Mutations in a minibinder directed at a DUF1844 domain-containing protein

The target was a DUF1844 domain-containing protein from a Flavobacteriales bacterium, possibly a single domain of the full protein. Its binding site was a largely helical surface of aromatic and aliphatic side chains, accompanied by several acidic ones.

Target sequence: MNKSDQLFSELLYLLHHNAFNALDKISDSNQSESDLLHVRQLIDMVVMLKDKTAGNLSDELNQIQTMMLSELESKYKQKLKTSKNNESAE

Starting minibinder, 67 residues: SRREKLEYVDRFFGRIRRNARREFARRIREAGSERERRELRREKRRAFRFARRFERMMKSVIRRSRQ

Here is the predicted structure of the unmutated complex.
């Protein structure tokens, strides 16, 4: 791996770790709209990186990025459904 | 090469785990309550689980890549 690819891998790890942790912190008892917006912003940063690097990543890095983004989006949708259910119960 | 990429992944996650172990040990030692220590141990378990999962994914992608 060249240095640029190594730095990009480390950036992906940091963003995904932060987004994943922020999603895990959104619990049934302490979530807020601002927490969901913050997580959305982190995920959007990963989407932006995918768009800006399209055609310029190794196949391995592109696959890693795509798989992690899919996971983050799925978990985000789960948290949105829980948030809507809580509002409906009022 | 594939071998060089796998060696990089080993070095990167070796560093991640060593730094995390050192930092969590310090935070647990400095914690002011047993409640805080319990939360730090849970946070540590989550951090190591995430790192292991990410490492496995990277290795899997590298191993399946074409020559």
């Amino acid at each position: 791996m060249n240095k640029s690819d190594q730095l990009f891998s480390e950036l992906l790890y940091l963003l995904h770790h932060n987004a994943f942790n922020a999603l895990d912190k959104i619990s049934d008892s302490n979530q807020s709209e601002s927490d969901l917006l913050h997580v959305r912003q982190l995920i959007d940063m990963v989407v932006m990186l995918k768009d800006k690097t399209a055609g310029n990543l190794s196949d391995e890095l592109n696959q890693i990025q795509t798989m992690m983004l899919s996971e983050l989006e799925s978990k985000y949708k789960q948290k949105l459904k829980t948030s809507k259910n809580n509002e409906s119960a009022e | 090469s594939r071998r060089e990429k796998l060696e990089y992944v080993d070095r990167f996650f070796g560093r991640i785990r060593r730094n995390a172990r050192r930092e969590f040990a310090r935070r647990i030692r400095e914690a002011g309550s047993e409640r805080e220590r319990r939360e730090l141990r849970r946070e540590k378990r989550r951090a190591f689980r995430f790192a292991r999962r990410f490492e496995r994914m990277m290795k899997s992608v590298i191993r399946r890549s074409r020559q």

In the starting design, the binder's first helix met target Y13 through F12, F13 and I16, while binder K5 and R15 formed salt bridges with target E60 and E10, respectively. The second helix covered a mostly hydrophobic patch that included target Y13, F20, I64, M67 and M68. Each mutant was compared with the incumbent, the best design up to that point. All structures and effects on binding were computed, and none was tested experimentally.

Mutant 1. The predicted effect of Y8W, in the first helix, on binding was favorable. Tyrosine had rested against target M1 and Q6, with hydrogen bonds to E10 and the Q6 backbone. Tryptophan gave up the bond to E10 but still hydrogen-bonded to Q6 and extended the packing to S9, suggesting that its larger ring covered this patch better. The mutation was kept.

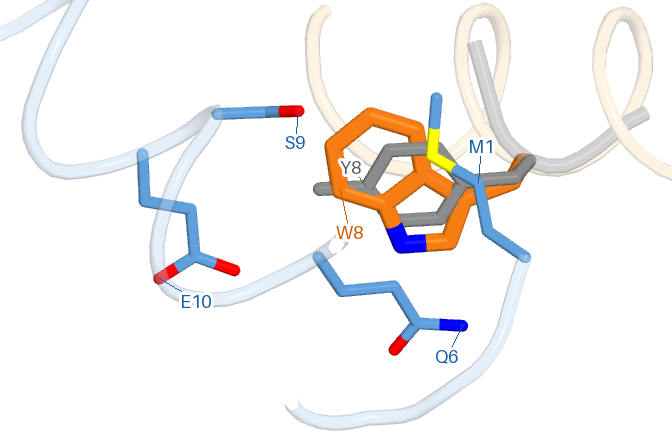
Y8W beside target M1, Q6, S9 and E10, with the old side chain in gray, the new one in orange and target residues in blue. Dashes in these pictures mark polar contacts in a single prediction; the description keeps to bonds found in a majority of the models.

Mutant 2. The binder carrying K5L, in the first helix, was predicted to bind far more weakly than the incumbent. Lysine had contacted target M1 and formed a salt bridge with E60. The mutant could not be placed reliably on the target, plausibly because leucine offered no charge to pair with the glutamate. It was discarded.

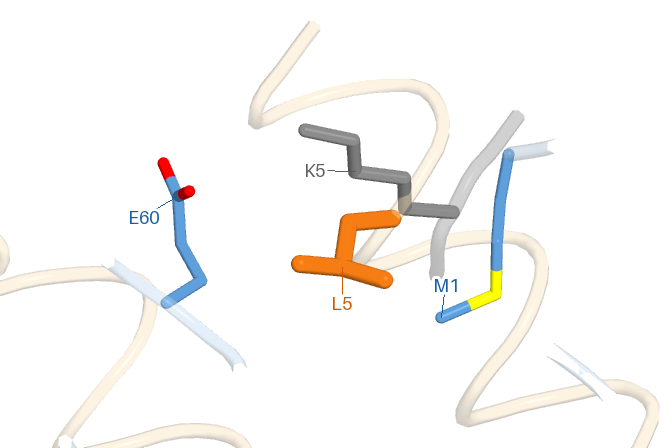
K5L with target M1 and E60.

Mutant 3. F50G, in the second helix, left predicted affinity much higher. In the incumbent, phenylalanine had leaned on target F20, whereas glycine only grazed H16 and F20. Its neighbors gained, however: binder R46 reached target K25, binder R49 formed a salt bridge with target D24, and binder R53 packed against target E71. The bulky ring may have kept this stretch of helix from settling onto the target. This mutant became the incumbent.

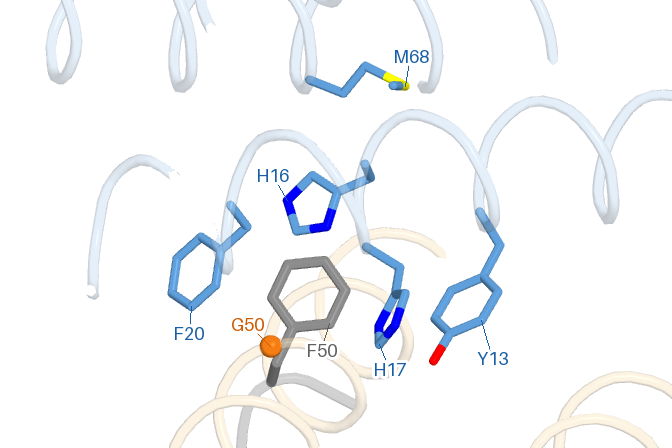
F50G with target Y13, H16, H17, F20 and M68.

Mutant 4. The computed effect of A47I, in the second helix, was essentially null. Alanine had only brushed target H17 and N21, and the larger isoleucine packed against H17. That added contact brought no evident benefit, so A47 was retained.

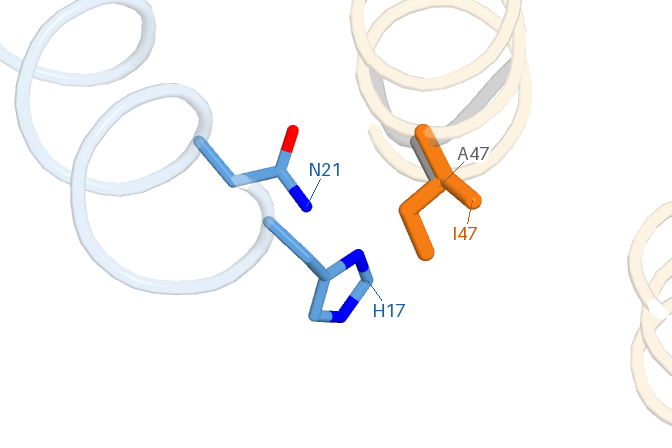
A47I with target H17 and N21.

Mutant 5. With K5N, W8S and F12R in its first helix, the binder fell far below the incumbent in modeled binding. Neither N5 nor S8 held a steady contact, forfeiting the salt bridge to target E60 and the tryptophan's packing from M1 to E10. Binder F12 had lain against target E10 and Y13, while arginine hydrogen-bonded to S9 instead. Other binder residues also lost contacts with target E60, M68 and E71. Removing two aromatic rings and a charge pair was probably costly, but the contributions could not be separated. None of the mutations was kept.

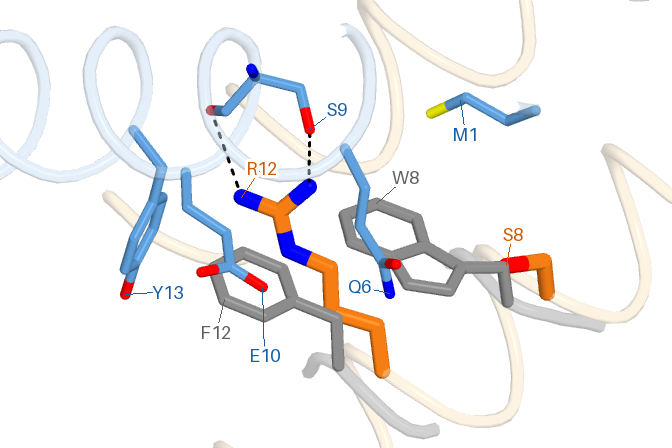
F12R and W8S with target M1, Q6, S9, E10 and Y13.

Mutant 6. V61R, late in the second helix, left expected affinity much lower. Valine had nestled among target E60, Q63, I64 and M67, and the arginine mutant yielded no dependable model of the complex. A long, charged side chain probably did not fit that space, despite the nearby glutamate. V61 stayed.

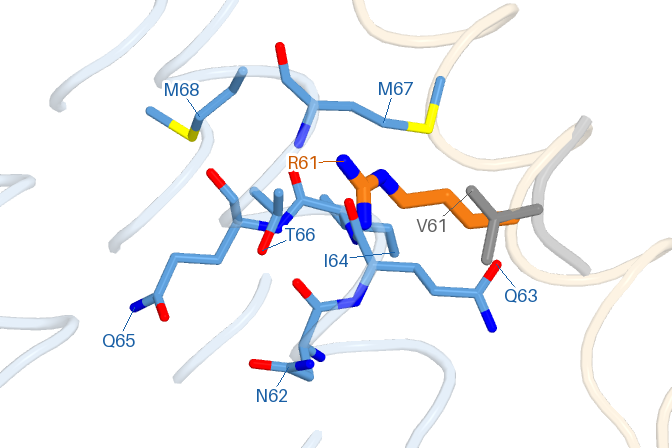
V61R laid onto the earlier design's pose, with target residues including Q63, I64, M67 and M68.

Mutant 7. The joint effect of R49T, R53V and F54L, all in the second helix, was predicted to be strongly unfavorable. Binder R49 and R53 had formed salt bridges with target D24 and E71, and binder F54 had sat among target L12, Y13, H16, I64 and M68. The mutant's position on the target was uncertain. Loss of the charges, the ring or both could have been responsible, and the set was dropped.

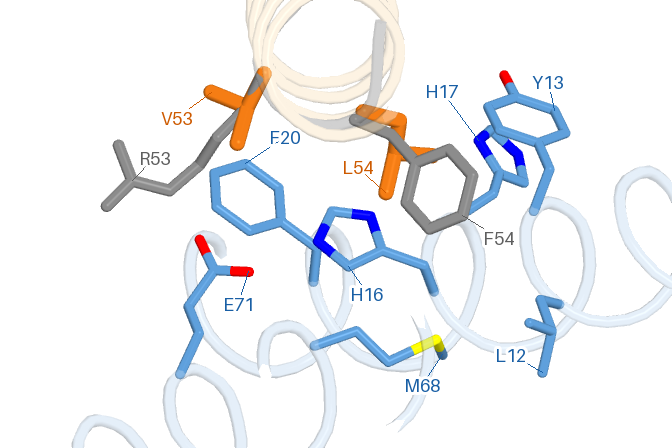
F54L and R53V laid onto the earlier design's pose, with target residues including Y13, H16, F20, M68 and E71.

Mutant 8. The binder carrying R46K, in the second helix, underperformed the incumbent in predicted binding. Arginine had lain along target D24 and K25, but lysine scarcely reached D24. Because the charge was unchanged, arginine's length and broad guanidinium group seemed to matter. R46 was retained.

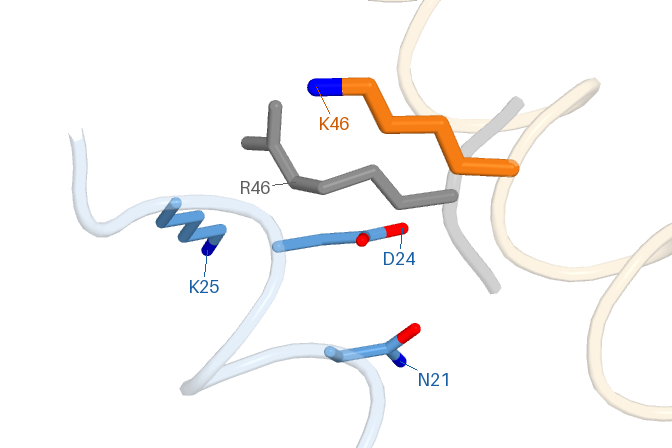
R46K with target N21, D24 and K25.

Mutant 9. V61L left modeled affinity far lower. In place of valine's fit against target E60, Q63, I64 and M67, no convincing bound arrangement emerged. Leucine is also hydrophobic and only one carbon larger, so this result, together with V61R, suggested a tight limit on size or shape. The incumbent was unchanged.

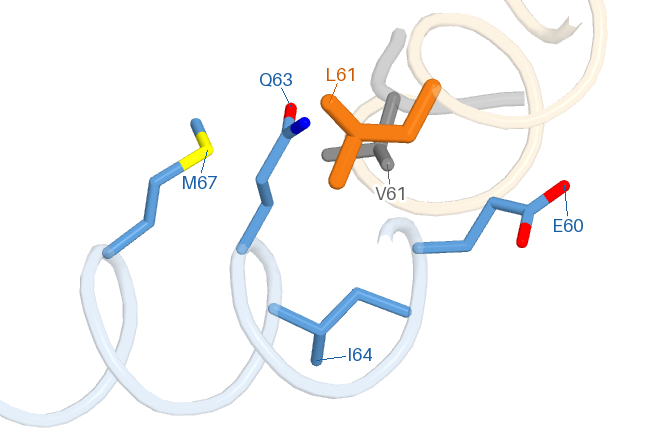
V61L with target E60, Q63, I64 and M67.

Mutant 10. The predicted effect of M57W, in the second helix, was highly unfavorable. Methionine had packed against target M67 and M68, whereas tryptophan found no lasting contact. The binder shifted, and its R53 lost contact with target F20. A rigid indole presumably could not adapt to these methionines as a flexible chain had, and M57 was kept.

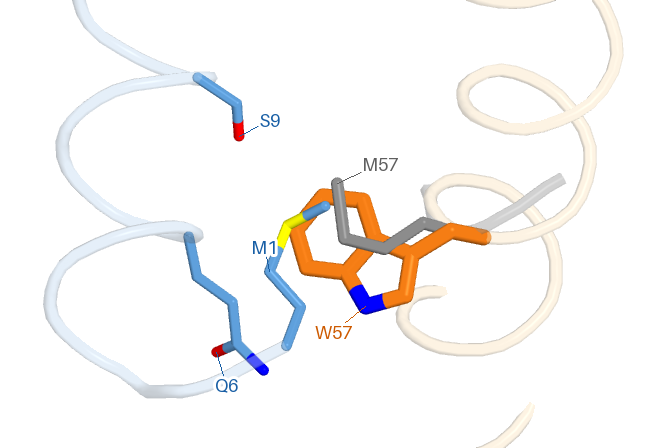
M57W with target M1, Q6 and S9, the old binder laid onto the new pose.

Mutant 11. The binder carrying E36T, R49K and R53I, all in the second helix, was predicted to outperform the incumbent. Position 36 made no steady contact before or after. The arginines' salt bridges to target D24 and E71 gave way to packing, with K49 against target F20 and I53 against target H16 and F20, while binder R46 took over the bridge to D24. Nonpolar contact with these rings, with D24 still paired, may explain the gain, although no mutation was tested alone. All three were carried forward.

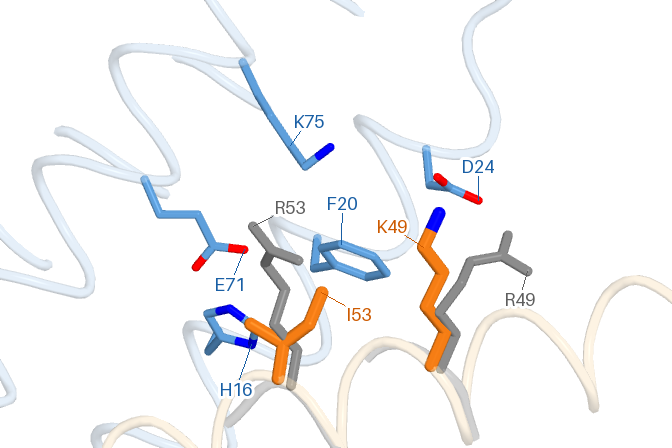
R53I and R49K with target H16, F20, D24, E71 and K75.

Mutant 12. W8H left computed affinity much lower. Tryptophan had covered target M1, Q6, S9 and E10 and hydrogen-bonded to Q6. The mutant bound in a different pose, its histidine hydrogen-bonding to target Y13 and resting on H17. The smaller, more polar ring apparently could not hold the original patch, and W8 remained.

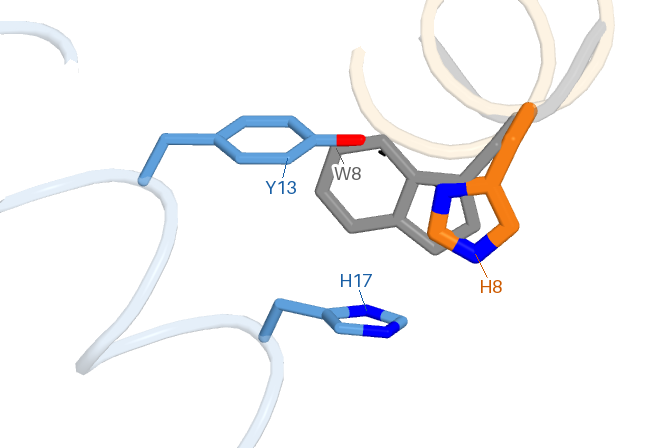
W8H with target Y13 and H17, the old binder laid onto the new pose.

Mutant 13. The modeled effect of W8Q on binding was unfavorable. The binder again sat differently, and glutamine traded tryptophan's contacts for hydrogen bonds to target Y13 and H17 and packing on H17. These polar contacts did not seem to make up for the broad aromatic surface. The mutation was not kept.

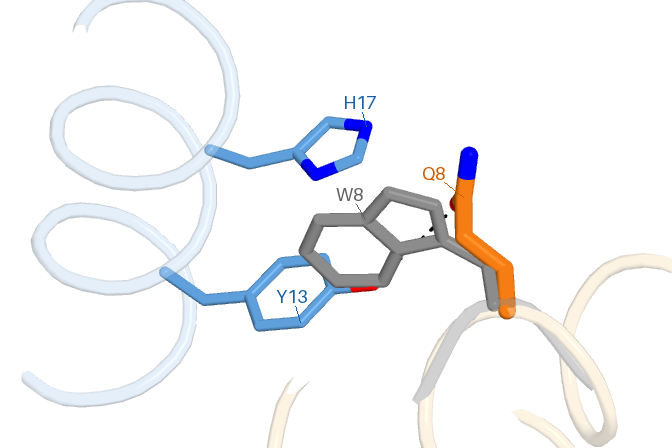
W8Q with target Y13 and H17, the old binder laid onto the new pose.

Mutant 14. With R46S, F54M and M57V, the binder trailed the incumbent by a wide margin in predicted binding. It adopted another pose, in which S46 hydrogen-bonded to the backbone of target D59 and E60, replacing arginine's salt bridge to D24. Binder M54 kept target L12, I64 and M68 and added S9, but lost Y13 and H16. Binder V57 met target S9 instead of I64, M67 and M68. The rearrangement could not be assigned to any one mutation, and all were discarded.

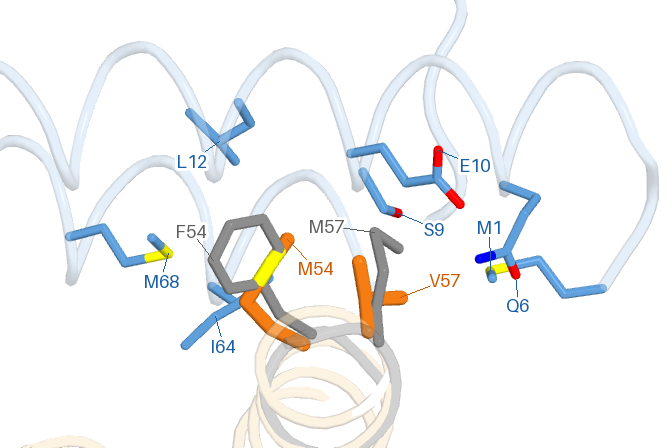
F54M and M57V with target residues including S9, L12, I64 and M68, the old binder laid onto the new pose.

Mutant 15. W8Y, a return to the starting residue, left predicted affinity far lower. The binder shifted so that tyrosine only skimmed target H17, away from tryptophan's patch around Q6, and binder R15 lost its salt bridge to target E10. Tyrosine had occupied that patch in the starting design, so the later mutations may have made the pose more dependent on tryptophan. W8 was retained.

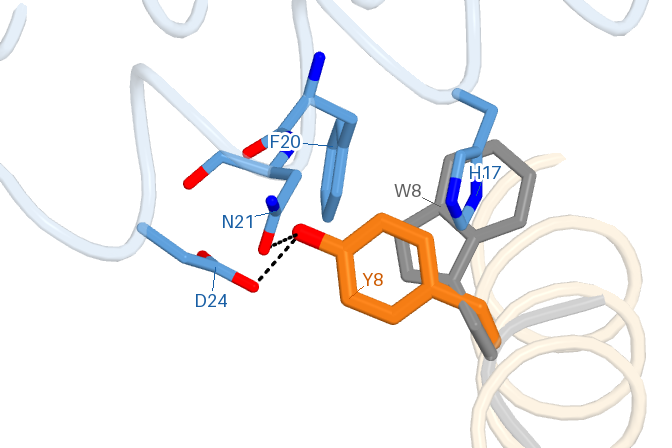
W8Y with target H17, F20, N21 and D24, the old binder laid onto the new pose.

Mutant 16. The expected effect of I16L, in the first helix, on binding was about neutral. Both side chains packed against target Y13, suggesting that either aliphatic shape could serve. The salt bridge between binder R15 and target E10 disappeared without evident net cost. The incumbent kept I16.

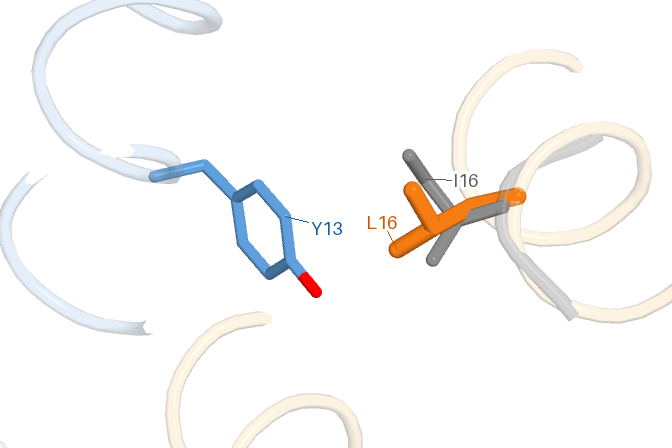
I16L with target Y13.

Mutant 17. The binder carrying K5H was predicted to bind much less well than the incumbent. Lysine had touched target M1 and paired with E60, whereas the mutant had no well-defined placement. Histidine is shorter and mostly uncharged at neutral pH, so this result, like K5L, pointed to a need for a long, positive side chain. K5 stayed.

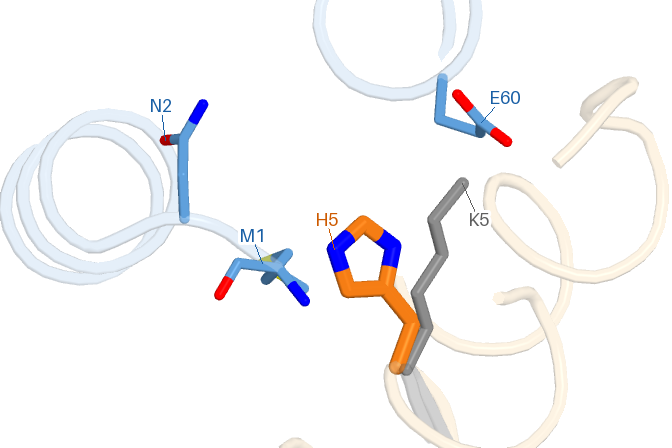
K5H laid onto the earlier design's pose, with target M1, N2 and E60.

Mutant 18. Together, R46K, A51N and F54I, in the second helix, left computed affinity much lower. Binder R46 had bridged to target D24, A51 had lightly touched target Y13, and F54 had spanned target L12, Y13, H16, I64 and M68. The new complex was too uncertain for its contacts to explain the result. R46K alone had been unfavorable in an earlier incumbent, but the other two mutations were never isolated. The set was rejected.

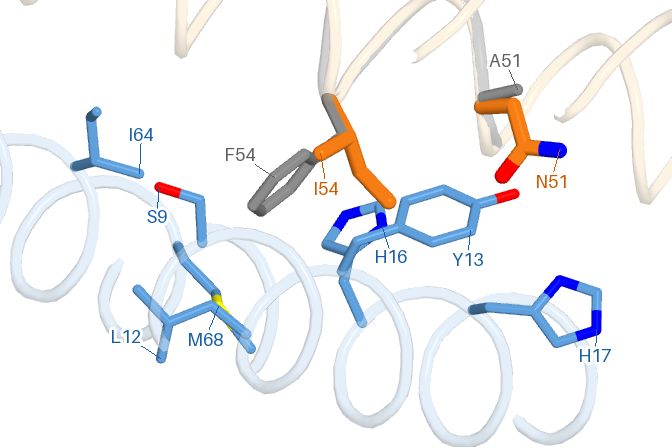
F54I and A51N laid onto the earlier design's pose, with target residues including L12, Y13, H16, I64 and M68.

Mutant 19. The combined effect of R46K, F54D and M58W, in the second helix, was predicted to be severely unfavorable. Besides altering the contacts of binder R46 and F54, the set replaced a methionine that had rested on target I64. No trustworthy pose was obtained. A carboxylate facing a largely hydrophobic patch and a bulky ring crowding I64 were plausible but unseparated causes. The incumbent stood.

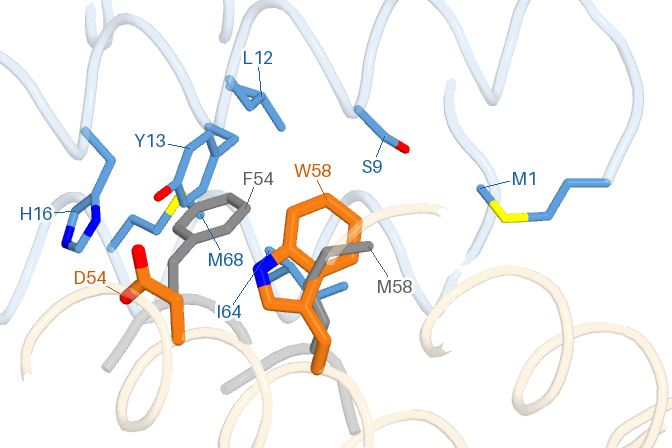
F54D and M58W with target residues including L12, Y13, H16, I64 and M68.

The best design overall was mutant 11, which carried Y8W, E36T, R49K, F50G and R53I. It was predicted to bind far better than the starting design, and its interface was modeled with confidence.

Final sequence: SRREKLEWVDRFFGRIRRNARREFARRIREAGSERTRRELRREKRRAFKGARIFERMMKSVIRRSRQ

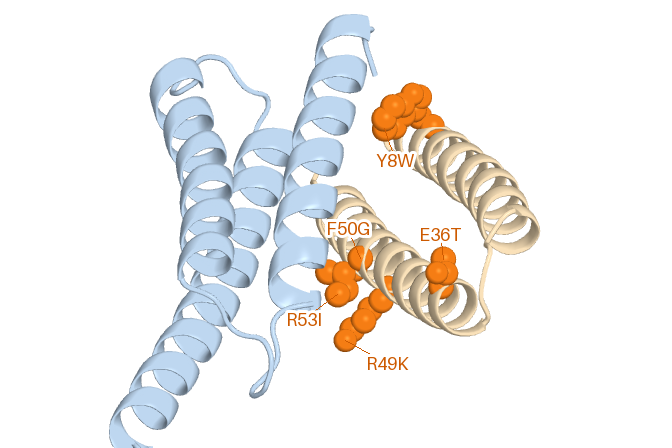
The whole final complex, with the target in pale blue, the binder in pale orange and side chains that differ from the start as orange spheres.

On the binder's first helix, the predictions favored lysine at position 5 to pair with target E60, and tryptophan at 8 to cover target M1, Q6, S9 and E10. Hydrophobic residues at 12, 13 and 16 met target Y13, with leucine about as good as isoleucine at 16. On the second helix, the favored hydrophobic core comprised binder F54, M57, M58 and a compact V61, set against the surface around target I64, M67 and M68, although F54 and M58 were only ever changed alongside other residues. Near target F20, the models preferred glycine to phenylalanine at 50, and K49 and I53, introduced with T36, to the original arginines. Arginine at 46 supplied the partner for target D24.

The predictions argued against removing the charge at binder position 5, shrinking the ring at 8, shortening the arginine at 46, or adding bulk at 50, 57 or 61, and every combination that replaced F54 fared poorly. Overall, they favored closely fitted hydrophobic side chains in the middle of the interface, flanked by long, positive ones that reached the target's acidic residues.